A protein surface with an exposed strand beside a helix poses two chemical problems at once. A binder must satisfy the strand's backbone hydrogen bonds, and it must cover hydrophobic side chains without stranding the acidic ones among them. The target here, a stage 0 sporulation protein A homolog from Clostridia, presents such a site.

Target sequence: MLKLAICEDDVIQCEQIQCLTQSSLRIPFEFDIFSSAKGFLKQISNKKCPYQIVLMDIELGSESMSGINLAKKINSSNPNTQIIFISQHLKYASSVYETNHVYFVYKQQMAEYLPKALSAACQKIYNLREQYFCFSYHSRDYRILRSDVLYMERKLRNTEIHTKSQIYYCCEKIQDLLEQLKPDFCICHKSFAVNINAIHTFSHAGIELSDGTHLPVSRNCYQSTKDSFAQLLLKN

Starting minibinder, 76 residues: FSFEHFRVRFSPELARLYDELLKAVGKNDKKRAEEVVKEMLKVASRNAVELMLYFAFARERGNEELFKYLLKIIKQ

The two are predicted to dock like this:
Amino acid sequence: MLKLAICEDDVIQCEQIQCLTQSSLRIPFEFDIFSSAKGFLKQISNKKCPYQIVLMDIELGSESMSGINLAKKINSSNPNTQIIFISQHLKYASSVYETNHVYFVYKQQMAEYLPKALSAACQKIYNLREQYFCFSYHSRDYRILRSDVLYMERKLRNTEIHTKSQIYYCCEKIQDLLEQLKPDFCICHKSFAVNINAIHTFSHAGIELSDGTHLPVSRNCYQSTKDSFAQLLLKN
Amino acid sequence: FSFEHFRVRFSPELARLYDELLKAVGKNDKKRAEEVVKEMLKVASRNAVELMLYFAFARERGNEELFKYLLKIIKQ
Repeated sequence: MLKLAICEDDVIQCEQIQCLTQSSLRIPFEFDIFSSAKGFLKQISNKKCPYQIVLMDIELGSESMSGINLAKKINSSNPNTQIIFISQHLKYASSVYETNHVYFVYKQQMAEYLPKALSAACQKIYNLREQYFCFSYHSRDYRILRSDVLYMERKLRNTEIHTKSQIYYCCEKIQDLLEQLKPDFCICHKSFAVNINAIHTFSHAGIELSDGTHLPVSRNCYQSTKDSFAQLLLKN
Repeated sequence: FSFEHFRVRFSPELARLYDELLKAVGKNDKKRAEEVVKEMLKVASRNAVELMLYFAFARERGNEELFKYLLKIIKQ
């Protein structure tokens, strides 16, 4: 379920935005409409922003640039939320570069460009989803960047997930976790899987990661690990 | 358009009913518009149906008396 916010205080504009959004999106979605920045900020004040896309009028209410100021706050607290500006004033075209946003849509061209803006936002959301590794431990759900994972080690009934900042734990076996992490991860040893992108050196003596960590490579895994490492270098 | 927050969960059924509402409002068909609003209330919240009513009447430039009538039905 895709969650959108429409920050607009004009009912005709909201209907036009909704209609174009409905005709452009081929997936189920829901939306909230906010007529003020205050109303939007109240909704997200203490928690993660639920919106994946915000359709933002720059002049929300009577204050100029109120939408740009709101976007800066969203960028700081919820950097994965995709912002599309919608404005009847082209004079803001430079000011939006003070924010992280996907698109600026001139209202008079909304029928042509809002579908393109939504497509670009959906592509970014899809790409972000592919960047995450998800797992559970003791009834808690975790979502971390795949690029932050250095290696995994199986110890007894737990898998240790070693990242740049901390160690996470999961009851699932390395084999099952690899279904999310292929092709960037491979089994290098009975008890280890490594992020191929984190390898600094690779030899029969083992693996050294970019952070200096040393990992074993079993004889049975050597050639498959070598092939994966070589193949990833060619793709980059 | 004087309220701070609406929430709508779109579904294929609600989208179809909105198209039917547009047609009924555009024709000023009171009986059909009432039927459609009652069906919308089965699949969406009163808040969402109220917003869809605002949208339909803004888009079709619908009759004000019909708007007030349908709004009463939503808020019963």

All structures here are predictions, and every change in binding is computed from them rather than measured.

The binder lays its own strand along target F29 to I33, while its third helix rests against the target helix bearing V11, C14, E15 and Q18. Residues belong to the binder unless marked as the target's. Each step modifies the current lead, initially the starting design.

Step 1 is H5->I, at a strand histidine lying against target D32 and F34. The mutation is predicted to be tolerated, with no clear gain, and is not kept. Isoleucine retains both contacts and reaches target Q43, but E4 loses its backbone hydrogen bond to target S35. These effects may cancel.

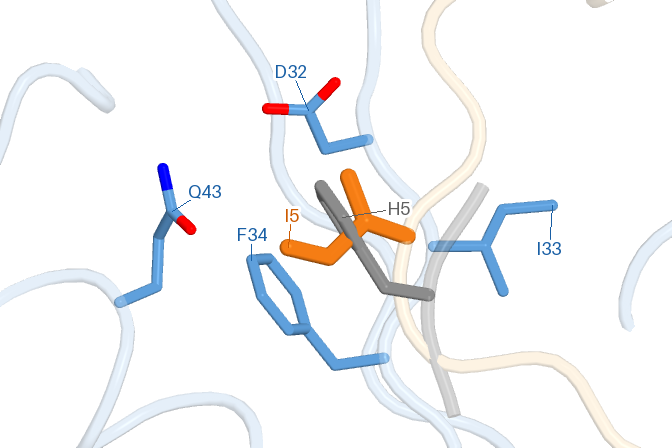
H5->I beside target D32, F34 and Q43, with the old side chain gray, the new one orange and target residues blue. Only one of the repeated predictions is pictured each time, with dashes for its possible hydrogen bonds; some don't hold up in repeat predictions, and the text doesn't count them.

Step 2 pairs E4->S with F55->Y. E4, in a loop, bonds through its backbone to target S35, while F55, on the third helix, covers target V11, C14, E15, Q18 and I33. The pair is predicted to diminish binding sharply and is dropped. No reliable bound arrangement emerges. Burying a tyrosine hydroxyl could be costly, but the two mutations cannot be judged separately.

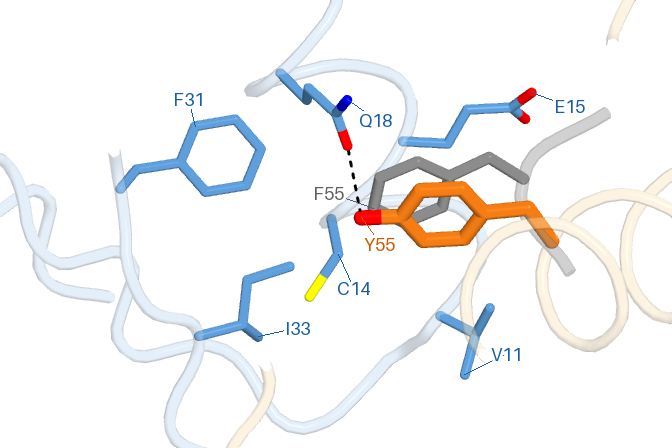
F55->Y among target V11, C14, E15, Q18 and I33.

Step 3 combines E4->K, at the same loop position, with R7->L, replacing a strand arginine that forms a salt bridge with target D32. The variant comes out far behind in the prediction and cannot be placed with confidence. Leucine cannot pair with a carboxylate, a plausible cause, although the charge reversal at position 4 may contribute.

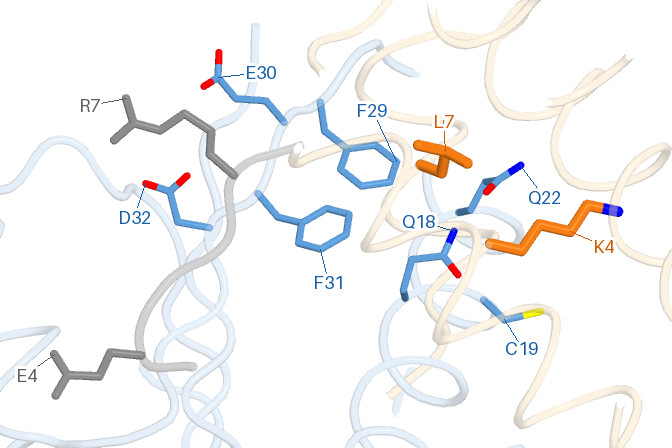
R7->L and E4->K laid onto the current lead's pose, with target E30, F31 and D32.

Step 4 makes F3->Q and F55->N. F3 has a backbone hydrogen bond to target S35, and F55 spans the target's helix and strand. This design is predicted to bind much worse, and its position on the target is uncertain. Small, polar asparagine probably cannot replace the ring, though again F55 does not change alone.

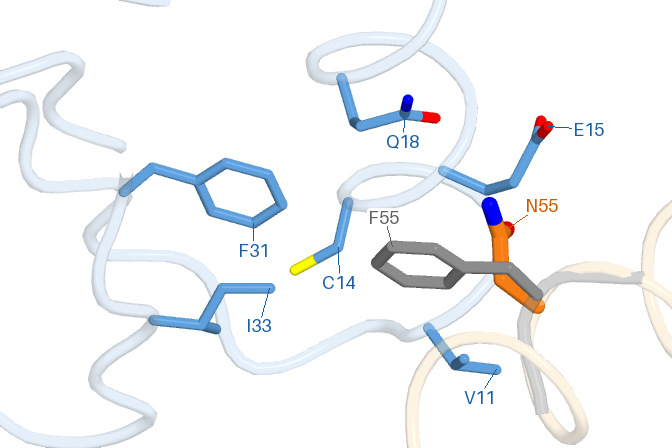
F55->N laid onto the current lead's pose, near target V11, C14, E15, Q18 and I33.

Step 5, Y18->R, replaces a first-helix tyrosine that hydrogen-bonds to target E15. The modelled interface deteriorates, so the starting design remains the current lead. Arginine bonds to target Q18 and Q22 instead of the glutamate, and F55 loses touch with target I33. A flexible positive side chain, it seems, need not settle on the nearby acid.

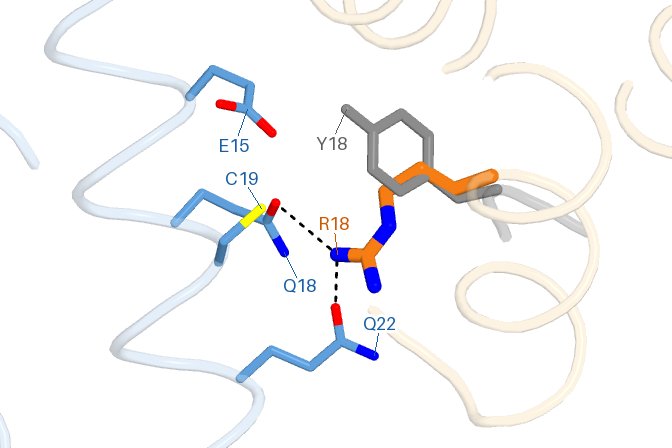
Y18->R with target E15, Q18 and Q22.

Step 6 introduces F3->H and F6->Y, where the phenylalanines make backbone hydrogen bonds to target S35 and I33, respectively. Together they are predicted to boost binding, and both are carried forward. H3 has no lasting contact, while Y6 keeps the backbone bond. Elsewhere, F1 reaches target C14, H5 hydrogen-bonds to target D32, and R7 meets target E30, which loses its salt bridge to R9. The benefit may come from this resettling of the strand, and neither mutation can claim it alone.

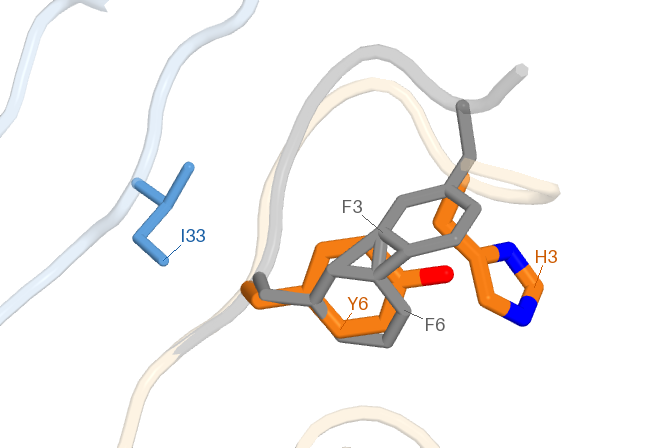
F6->Y and F3->H, with target I33.

Step 7 is R7->N. The arginine lies across target E30 and D32 and pairs its charge with the latter. The change is predicted to be severely damaging and is discarded. No dependable complex appears. This single mutation suggests that arginine's reach, charge or both matter over the acidic strand, in agreement with step 3.

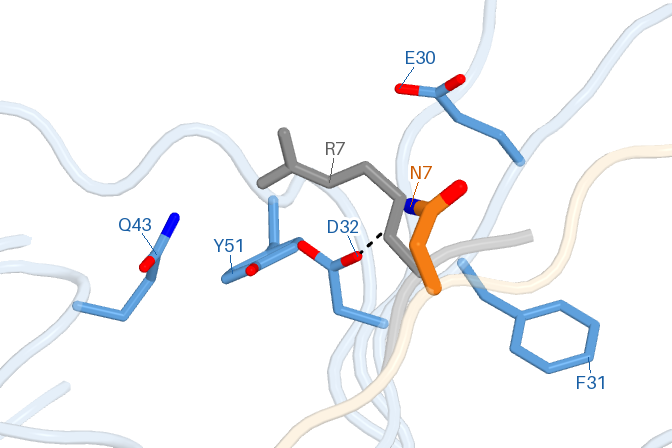
R7->N opposite target E30, F31 and D32.

Step 8, M52->F, alters a third-helix methionine with no steady hold on the target. The variant comes out ahead in the prediction and becomes the current lead. The ring only grazes target Q18 and F31, while F10 stops packing against target Q18, and R59 against target E15. These contacts do not explain the gain; perhaps the ring supports the surrounding packing.

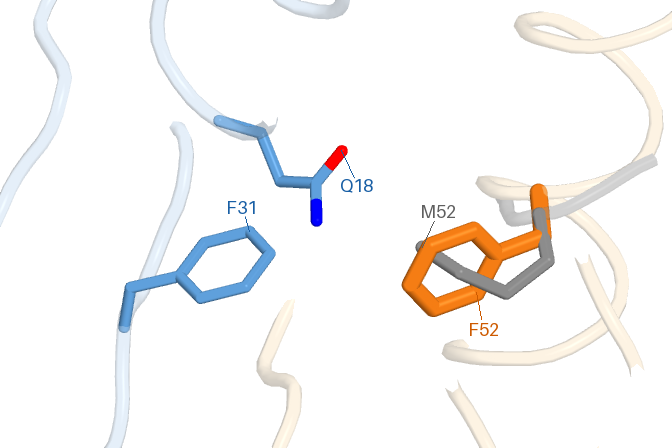
M52->F near target Q18 and F31.

Step 9 makes F52->N, exchanging the ring that skims target Q18 and F31 for an amide. Predicted binding is greatly diminished, and F52 stays. With no convincing pose to inspect, one can only infer that this position prefers nonpolar bulk, which methionine and phenylalanine both supply.

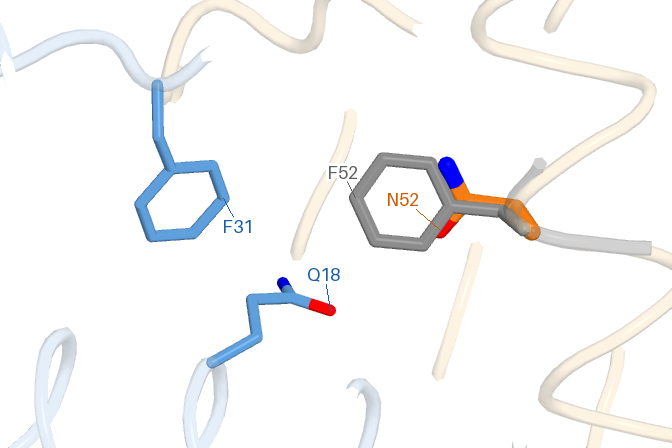
F52->N near target Q18 and F31.

Step 10 is H5->E, where histidine now hydrogen-bonds to target D32 and rests on both it and target F34. The design is predicted to bind worse and is set aside. Glutamate keeps only the contact with target F34, and R7 parts from target E30. Repulsion from the target's aspartate is a likely reason.

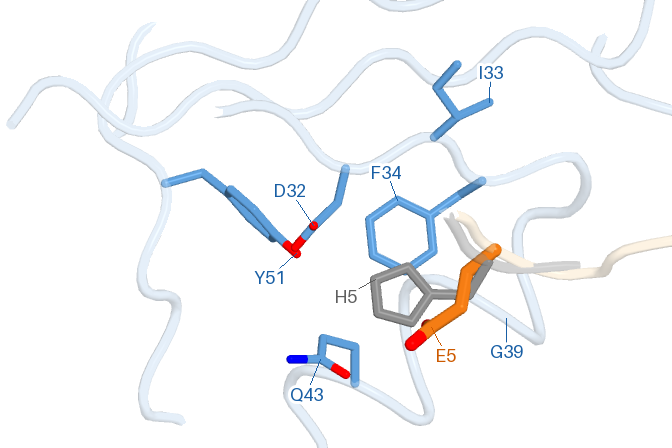
H5->E beside target D32 and F34.

Step 11, H5->L, replaces the same histidine over target D32 and F34. It comes out level in the prediction, so H5 remains. Leucine touches both residues but lacks the hydrogen bond, and E4 loses its backbone bond to target S35. Taken with isoleucine and glutamate, this suggests that neutral packing suffices here, whereas negative charge is unwelcome.

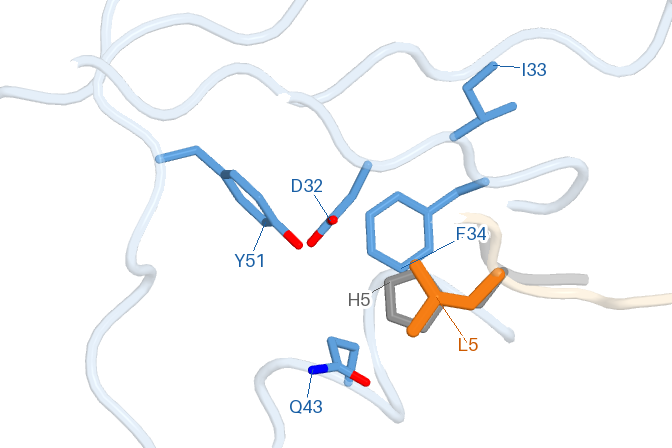
H5->L beside target D32 and F34.

Step 12 joins Y6->F, at the residue backbone-bonded to target I33, with K31->E, at a second-helix lysine lacking stable target contacts. The pair is predicted to be tolerated without benefit and is not adopted. F6 preserves the bond, and E31 gains no partner. Unless the mutations offset each other, the tyrosine hydroxyl appears dispensable.

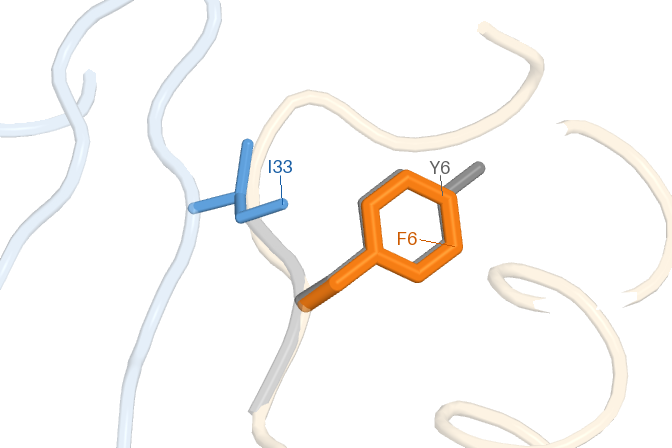
Y6->F next to target I33.

Step 13 is F10->M, just beyond the binder's strand. The phenylalanine leans on target Q22 and F29 and pairs with the latter's backbone. The modelled interface improves, making this the current lead. Methionine keeps both interactions with target F29 and trades target Q22 for target F31. E4 also gains a hydrogen bond and packing at target G39, and R59 again lies against target E15. A flexible nonpolar chain may fit these aromatic residues better than a rigid ring.

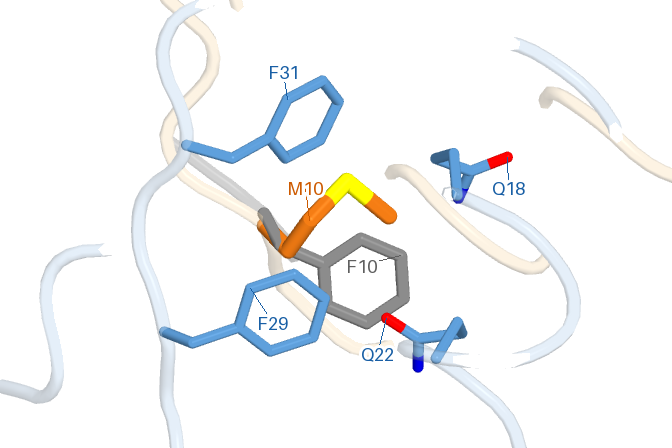
F10->M among target Q18, Q22, F29 and F31.

Step 14 combines Y6->Q and R9->K. Y6 pairs with the backbone of target I33, and R9 touches target M1. The variant is predicted to bind far worse and is dropped. Q6 keeps the backbone bond, K9 merely brushes target F29 and E30, and R7 gains a salt bridge to target E30. However, F1 leaves target D9, and E4 loses hydrogen bonds to target S36 and G39. Either mutation might unsettle the amino-terminal segment.

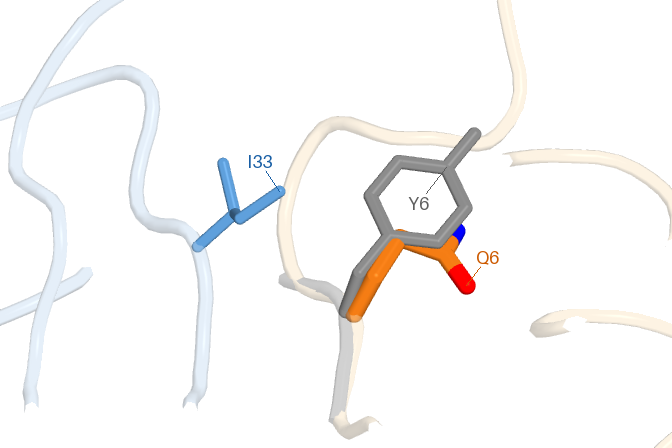
Y6->Q next to target I33.

Step 15, E64->P, changes a fourth-helix glutamate with no persistent target contact. Predicted binding is about the same, and the current lead stands. Proline makes no contact either. R7 gains a salt bridge to target E30 while E4 loses its bonds to target S36 and G39, possibly an even trade.

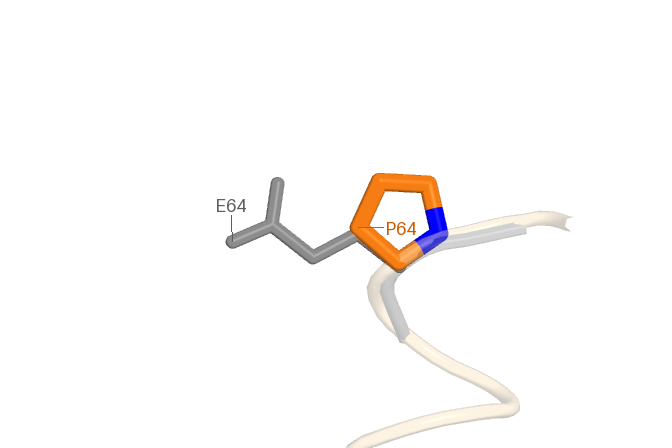
E64->P, with no target residue close enough to draw.

Step 16 is F1->W, enlarging a terminal ring that sits against target D9, D10, V11 and C14. The modelled interface neither improves nor deteriorates appreciably, so F1 is retained. Tryptophan exchanges target D10 for target I33, suggesting room for a larger ring but little reward for it.

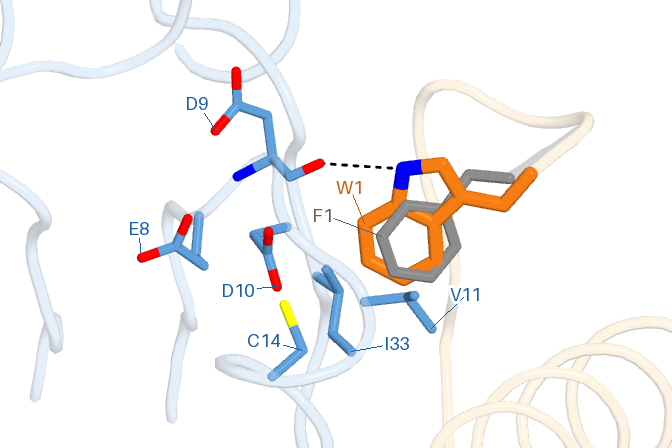
F1->W near target D9, D10, V11, C14 and I33.

The best design carries F3->H, F6->Y, M52->F and F10->M, and is predicted to bind far better than the start.

Its sequence: FSHEHYRVRMSPELARLYDELLKAVGKNDKKRAEEVVKEMLKVASRNAVELFLYFAFARERGNEELFKYLLKIIKQ

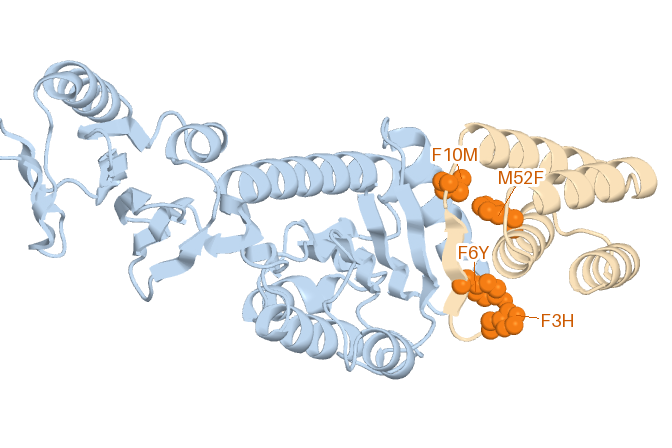
The whole final complex, with the target pale blue, the binder pale orange and side chains that differ from the start as orange spheres.

For this target, the predictions favor a binder whose backbone, at positions 4, 6, 8 and 10, pairs with target S35, I33, F31 and F29. Along that segment they favor arginine at 7 over target E30 and D32, histidine or an aliphatic residue at 5, and methionine at 10. Either phenylalanine or tryptophan serves at 1, and an aromatic at 6 with arginine at 9 is the safer combination. From the helices, the modelled interface draws on nonpolar bulk at 51, 52 and 55, with Y18 and R59 engaging target E15.

The predictions argue against asparagine at 7 or 52, glutamate at 5 and arginine at 18. Adding polarity at 55 also looks risky, although that evidence comes only from paired mutations.